# Nanobody mutations against quinol monooxygenase YgiN

The target is quinol monooxygenase YgiN from Actinomycetes: MFALVVRFNLTDDDAAARFDALVADLLPQIAAHEPGTLTYAVHTVHDAPLSRLFYESYRDRDAHAEHERQPHTAHFLQAKDALLVDARVEFLTPTGSGT

The starting nanobody, numbered sequentially along its chain: QVQLQESGGGLVQPGSSLRLSCAASGFTFDLYAMHWVRQAPGKGPEWVSSILFDGSEKNYATSVKGRFSISRDNPSKTLYLQMNSLRPEDSAVYYCARGLGLTLTPRLDDLPYRGQGTQVTVSS

Backbone model:
């Protein structure tokens, strides 16, 4: 399993609204076309209204590469760049799950 | 939009060193794996090296491992390739390339964003 967390920090409320619209278009495409994407979960963050936190897990590194290869992903990645102040990525090693 | 500009190539003798640079703009540099690809005259492109978005992981083609070193400086949005112990077979145009995202081992077809390249010629 290949897993990561991404925190995006957005420039302002308009950027956040536009970012959320991009995510709304992205998620159904992931669900329809990416059997190797196990979890793709997007969150708001308490006391950080301009932040979004993504938890992502994939069957393996090749499944993650396939996710990045998709046209819907390429569109999202390109369009989000103008909306960000910055972002932080952390790769994860699973140690267990209660579900 | 995505702009990549390579520099630092030249004509050198075998055994010499060169340091290539790539200036990046038009995207969030810190979120992308970056790559070096080279192409010799009459040959297809060859992947050389890749570096993760934060510099924590690096990969090299077998032909250059131990001689070449990839690095990045995220504040200045610059990618580097230190090339040591250069050989005539290293002669090529060197391109820096932006990956699709975080993927460190892309297929060559996954590297659509490349600069104009910088020529490296190693001759005796």

All structures and outcomes here are computational predictions, and none was measured experimentally.

1. The starting design is the first reference. What happens with L102N and D110Y, given that Leu102 touches target Val89 and Phe91 and hydrogen-bonds through its backbone to target Glu68, while Asp110 forms a salt bridge with target Arg69? The variant ranks far lower and cannot be placed reliably on the target. Losing either the hydrophobic contact or the charge pair could be responsible.

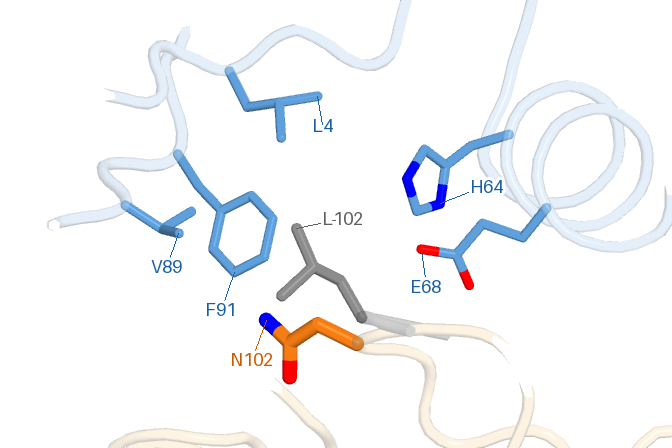
L102N, laid onto the earlier design's pose near target Glu68, Val89 and Phe91, with the old side chain gray, the new one orange and target residues blue. In every panel, a dashed line is a polar contact in that particular model; the description keeps to bonds found in a majority of the models.

2. How do L102Y and D110S fare, replacing the same leucine beside target Val89 and Phe91 and the same partner of target Arg69? They score far below the reference, with no dependable binding geometry. Tyrosine may be too bulky and serine cannot form a salt bridge, but the trial does not separate these effects.

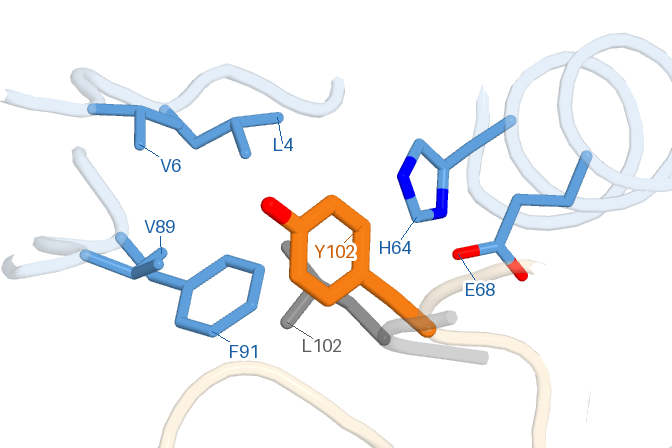
L102Y beside target Glu68, Val89 and Phe91.

3. Binder Thr28 grazes target Asp81 and Leu84, and binder Thr103 hydrogen-bonds to target Glu68 through both backbone and side chain. What do T28S and T103S do? They are predicted to be tolerated, and the reference stays. Ser28 still brushes Asp81. Ser103 rests against target Ala65 and keeps only the backbone bond to Glu68, suggesting that the side-chain bond is dispensable.

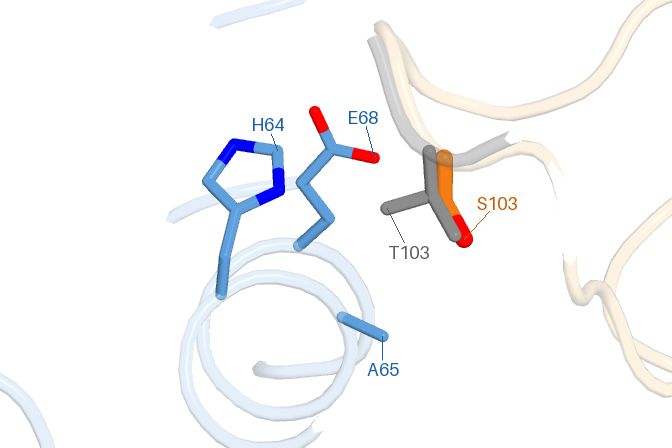
T103S with target His64, Ala65 and Glu68.

4. In CDR2, Phe53 lies against the target's strand residues Val89 and Phe91. Does F53M change the ranking? It ranks about the same and is not kept. Met53 covers the same residues, and a salt bridge appears between binder Arg98 and target Asp81. A flexible hydrophobic side chain can apparently stand in for the ring.

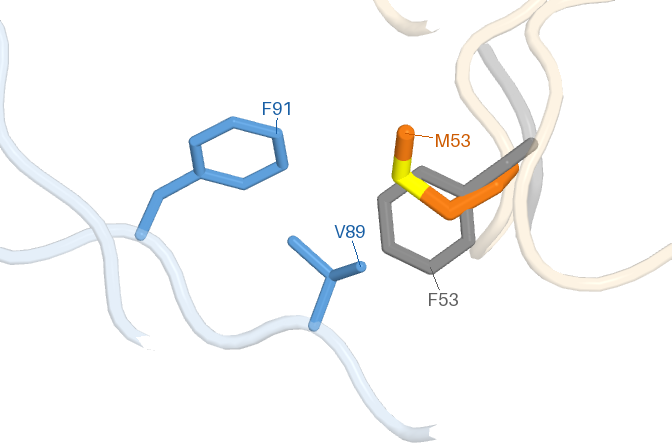
F53M with target Val89 and Phe91.

5. What is the effect of E57Q, at a CDR2 glutamate that forms a salt bridge with target Arg61? The predicted effect is negative, and the nanobody's placement becomes uncertain. Glutamine has a similar size but no charge, so the ion pair probably helps in this reference.

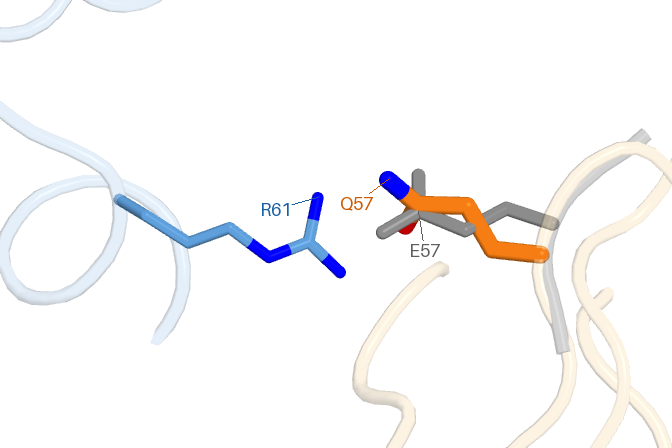
E57Q beside target Arg61.

6. Arg107 in CDR3 rests against target Arg69, bringing two positive charges close together. How does R107W fare? By the model, the variant is far less likely to bind, and no reliable complex emerges. Despite the like charges, arginine may offer a fit that the rigid, bulky indole cannot reproduce.

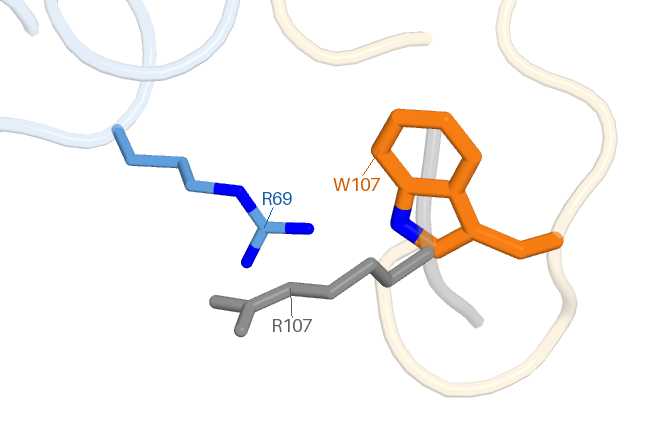
R107W beside target Arg69.

7. What follows from L100F and T103Y, where Leu100 contacts the target's helical Glu68 and Arg69, and Thr103 hydrogen-bonds to that same glutamate? The pair is predicted to be very damaging. No trustworthy contacts can be assigned, though either new ring might crowd CDR3 against the helix.

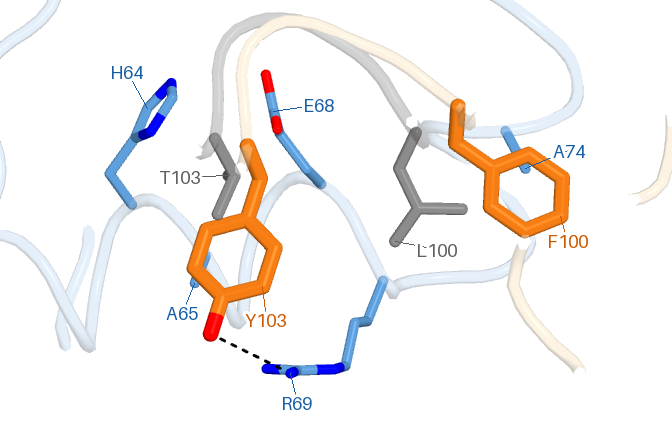
L100F and T103Y near target Ala65, Glu68 and Arg69.

8. How does L100N alone compare with the leucine that leans on target Glu68 and Arg69? It ranks lower, without a well-defined pose. Leucine probably fits against the hydrocarbon portions of these charged side chains better than polar asparagine does.

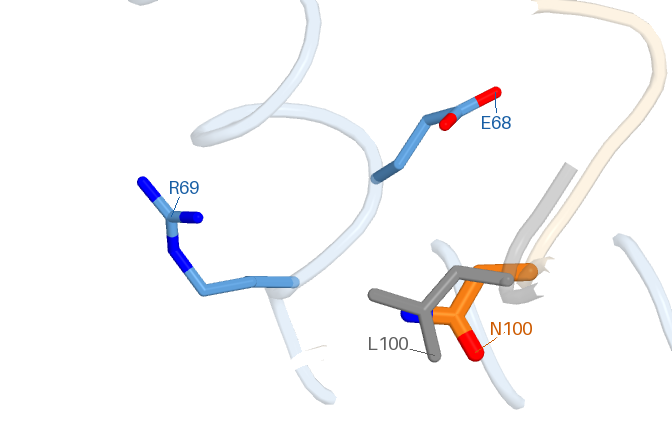
L100N with target Glu68 and Arg69.

9. What if L100F is combined with D110N, altering both the contact with target Glu68 and Arg69 and the salt bridge to the latter? The variant scores below the reference, and its docking is unresolved. Added bulk, lost charge or both could account for this.

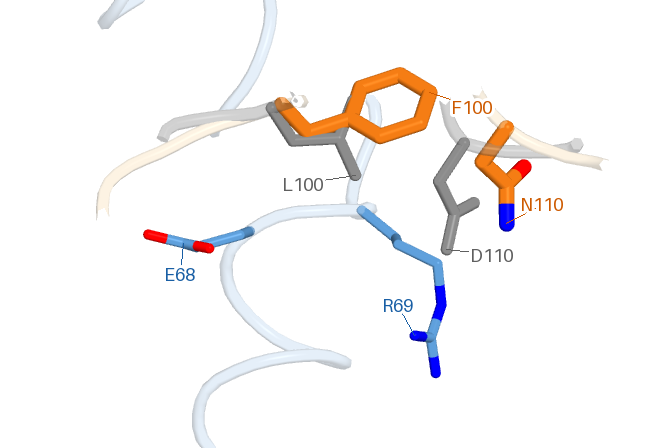
L100F and D110N with target Glu68 and Arg69.

10. Gly101 in CDR3 makes only glancing contact with target Glu68. What does G101H do? It ranks far higher and becomes the reference. His101 reaches Leu77 on a target helix, so the ring probably fills space that glycine leaves empty.

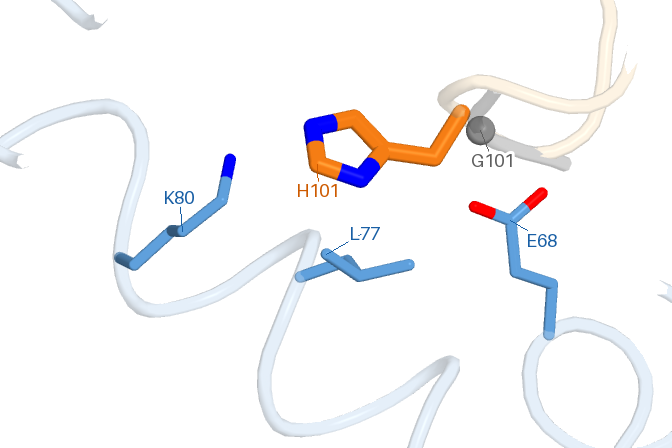
G101H with target Glu68, Leu77 and Lys80.

11. Binder Thr28 now skims target Asp81, while binder Leu102 touches target Val89 and keeps its backbone bond to target Glu68. How do T28L and L102Y fare? Their predicted effect is strongly negative, with no credible pose. L102Y also features in trial 2, which casts suspicion on the tyrosine, although neither trial tests it alone.

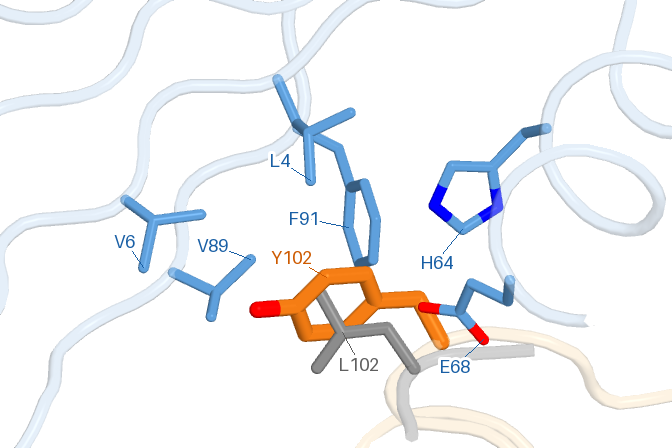
L102Y among target Leu4, Val6, Glu68, Val89 and Phe91.

12. Does D109E matter, at a CDR3 aspartate with no persistent target contact? It scores level with the reference and is not adopted. Glu109 also finds no lasting partner, which probably explains why the extra length makes little difference.

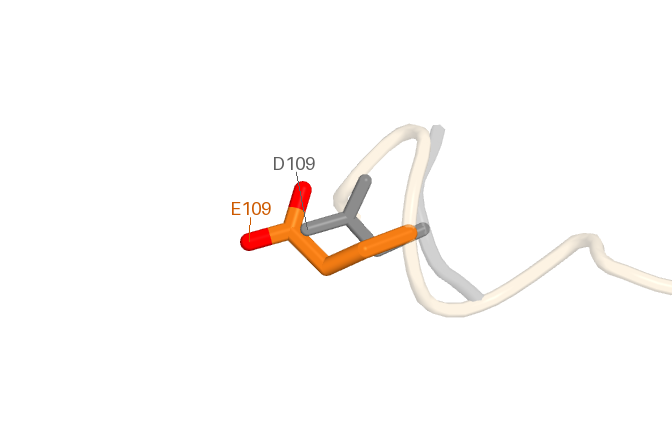
D109E, with no target residue near enough to be drawn.

13. Binder Phe53 sits against target Val89 in this reference. What comes of adding a hydroxyl with F53Y? The variant is less likely to bind, by the model. Tyr53 keeps the contact and adds a hydrogen bond to the Val89 backbone, so the contacts do not explain the drop. Stripping water from the hydroxyl may cost more than the bond returns.

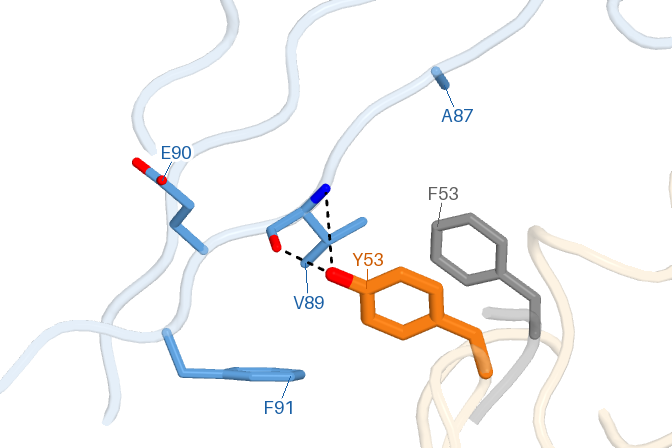
F53Y with target Ala87, Val89, Glu90 and Phe91.

14. Tyr32 in CDR1 touches and hydrogen-bonds to target Asp81, and binder His101 meets target Leu77. What do Y32T and H101K bring? The variant ranks far lower and has no convincing placement. Threonine may be too short to reach Asp81, or lysine may replace the ring poorly, or both.

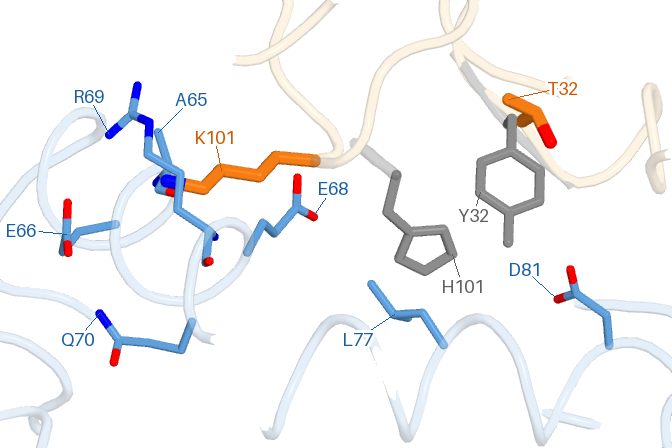
Y32T and H101K, laid onto the earlier design's pose near target Glu68, Leu77 and Asp81.

15. How does D110Q alone fare, replacing the aspartate that lies against target Arg69 and pairs with its charge? It is predicted to be highly damaging, leaving the complex poorly defined. This single mutation points to a role for the salt bridge, although glutamine's greater length may also contribute.

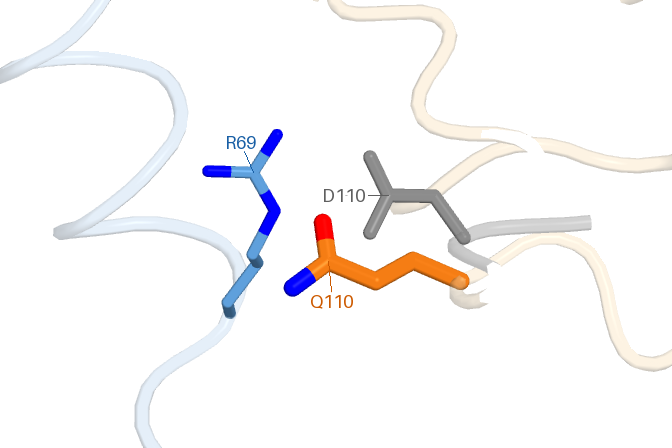
D110Q, laid onto the earlier design's pose beside target Arg69.

16. What about Y32Q and R107L, which replace the tyrosine bonded to target Asp81 and the arginine alongside target Arg69? Together they score far below the reference and yield no dependable structure. Trials 6 and 14 are consistent with either original residue mattering, so the loss cannot be assigned to one.

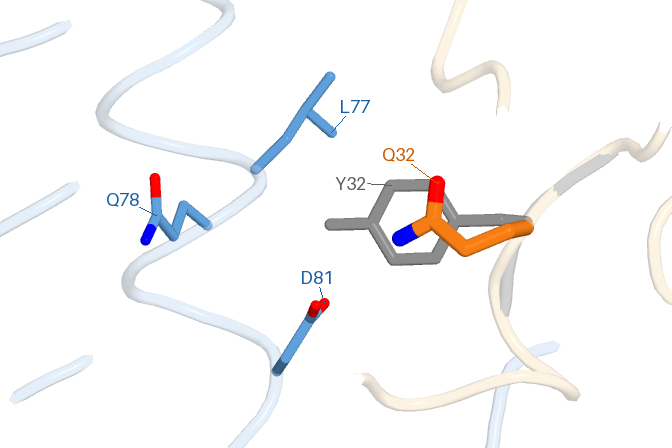
Y32Q, laid onto the earlier design's pose near target Leu77, Gln78 and Asp81.

17. With binder Thr28 only brushing target Asp81 and binder His101 resting on target Leu77, what do T28R and H101Y do? The pair is predicted to be highly advantageous, and the variant becomes the reference. Arg28 lies against Asp81 and hydrogen-bonds to the backbone of target Asp81, Leu84 and Val85. Tyr101 contacts target Glu68, Leu77 and Lys80, and binder Phe53 gains contact with target Arg88. Both arginine's reach and the larger ring plausibly help, but their shares are unknown.

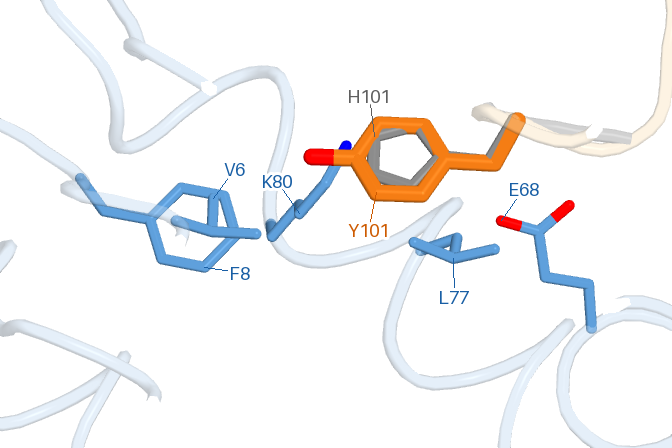
H101Y among target Val6, Phe8, Glu68, Leu77 and Lys80.

18. Binder Glu57 now leans on target Phe91. What is the effect of E57M? The predicted effect is neutral, and the reference is unchanged. Met57 keeps the Phe91 contact. Unlike in trial 5, there is no salt bridge to target Arg61 to lose, which may be why the charge is dispensable here.

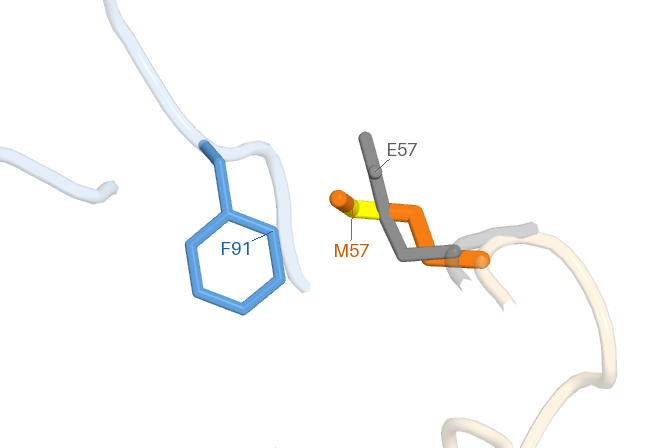
E57M beside target Phe91.

The best design comes from trial 17. It carries T28R and G101Y relative to the starting nanobody, ranks far above it and has a confidently predicted interface.

Its sequence is: QVQLQESGGGLVQPGSSLRLSCAASGFRFDLYAMHWVRQAPGKGPEWVSSILFDGSEKNYATSVKGRFSISRDNPSKTLYLQMNSLRPEDSAVYYCARGLYLTLTPRLDDLPYRGQGTQVTVSS

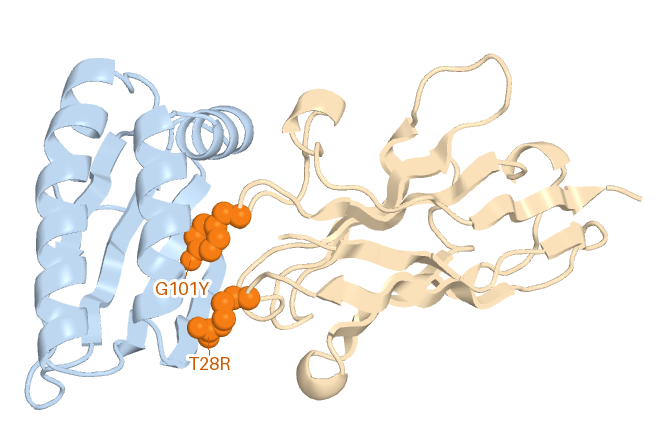
The whole final complex, with the target pale blue, the binder pale orange and the side chains that differ from the start shown as orange spheres.

The predictions favor a binder whose CDR3 fits closely against the target's helices. Binder position 101 benefits from a ring that reaches target Leu77: histidine helps on its own, and tyrosine ranks higher still when accompanied by Arg28. Around target Glu68 and Arg69, the favored binder residues are hydrophobic Leu100 and Leu102, a small threonine or serine at 103, Arg107 and negatively charged Asp110. The backbone at 102 and 103 supplies hydrogen bonds to Glu68.

In CDR1, the best model uses long hydrogen-bond donors, with Tyr32 meeting target Asp81 and Arg28 reaching the nearby target backbone, while binder Leu31 adds contact with Asp81. The target's strand surface from Ala87 to Phe91 is covered largely by hydrophobic binder residues: Leu52, Phe53 and Leu104. Methionine is tolerated at 53 in the starting design and at 57 in the final one.

The predictions argue against asparagine at binder position 100, tyrosine at 53, tryptophan at 107, and neutralizing Asp110, or Glu57 while it has a salt-bridge partner. Replacing binder Tyr32 or Leu102, placing lysine at 101 and adding rings at 100 or 103 also look unfavorable, though that evidence comes only from paired mutations.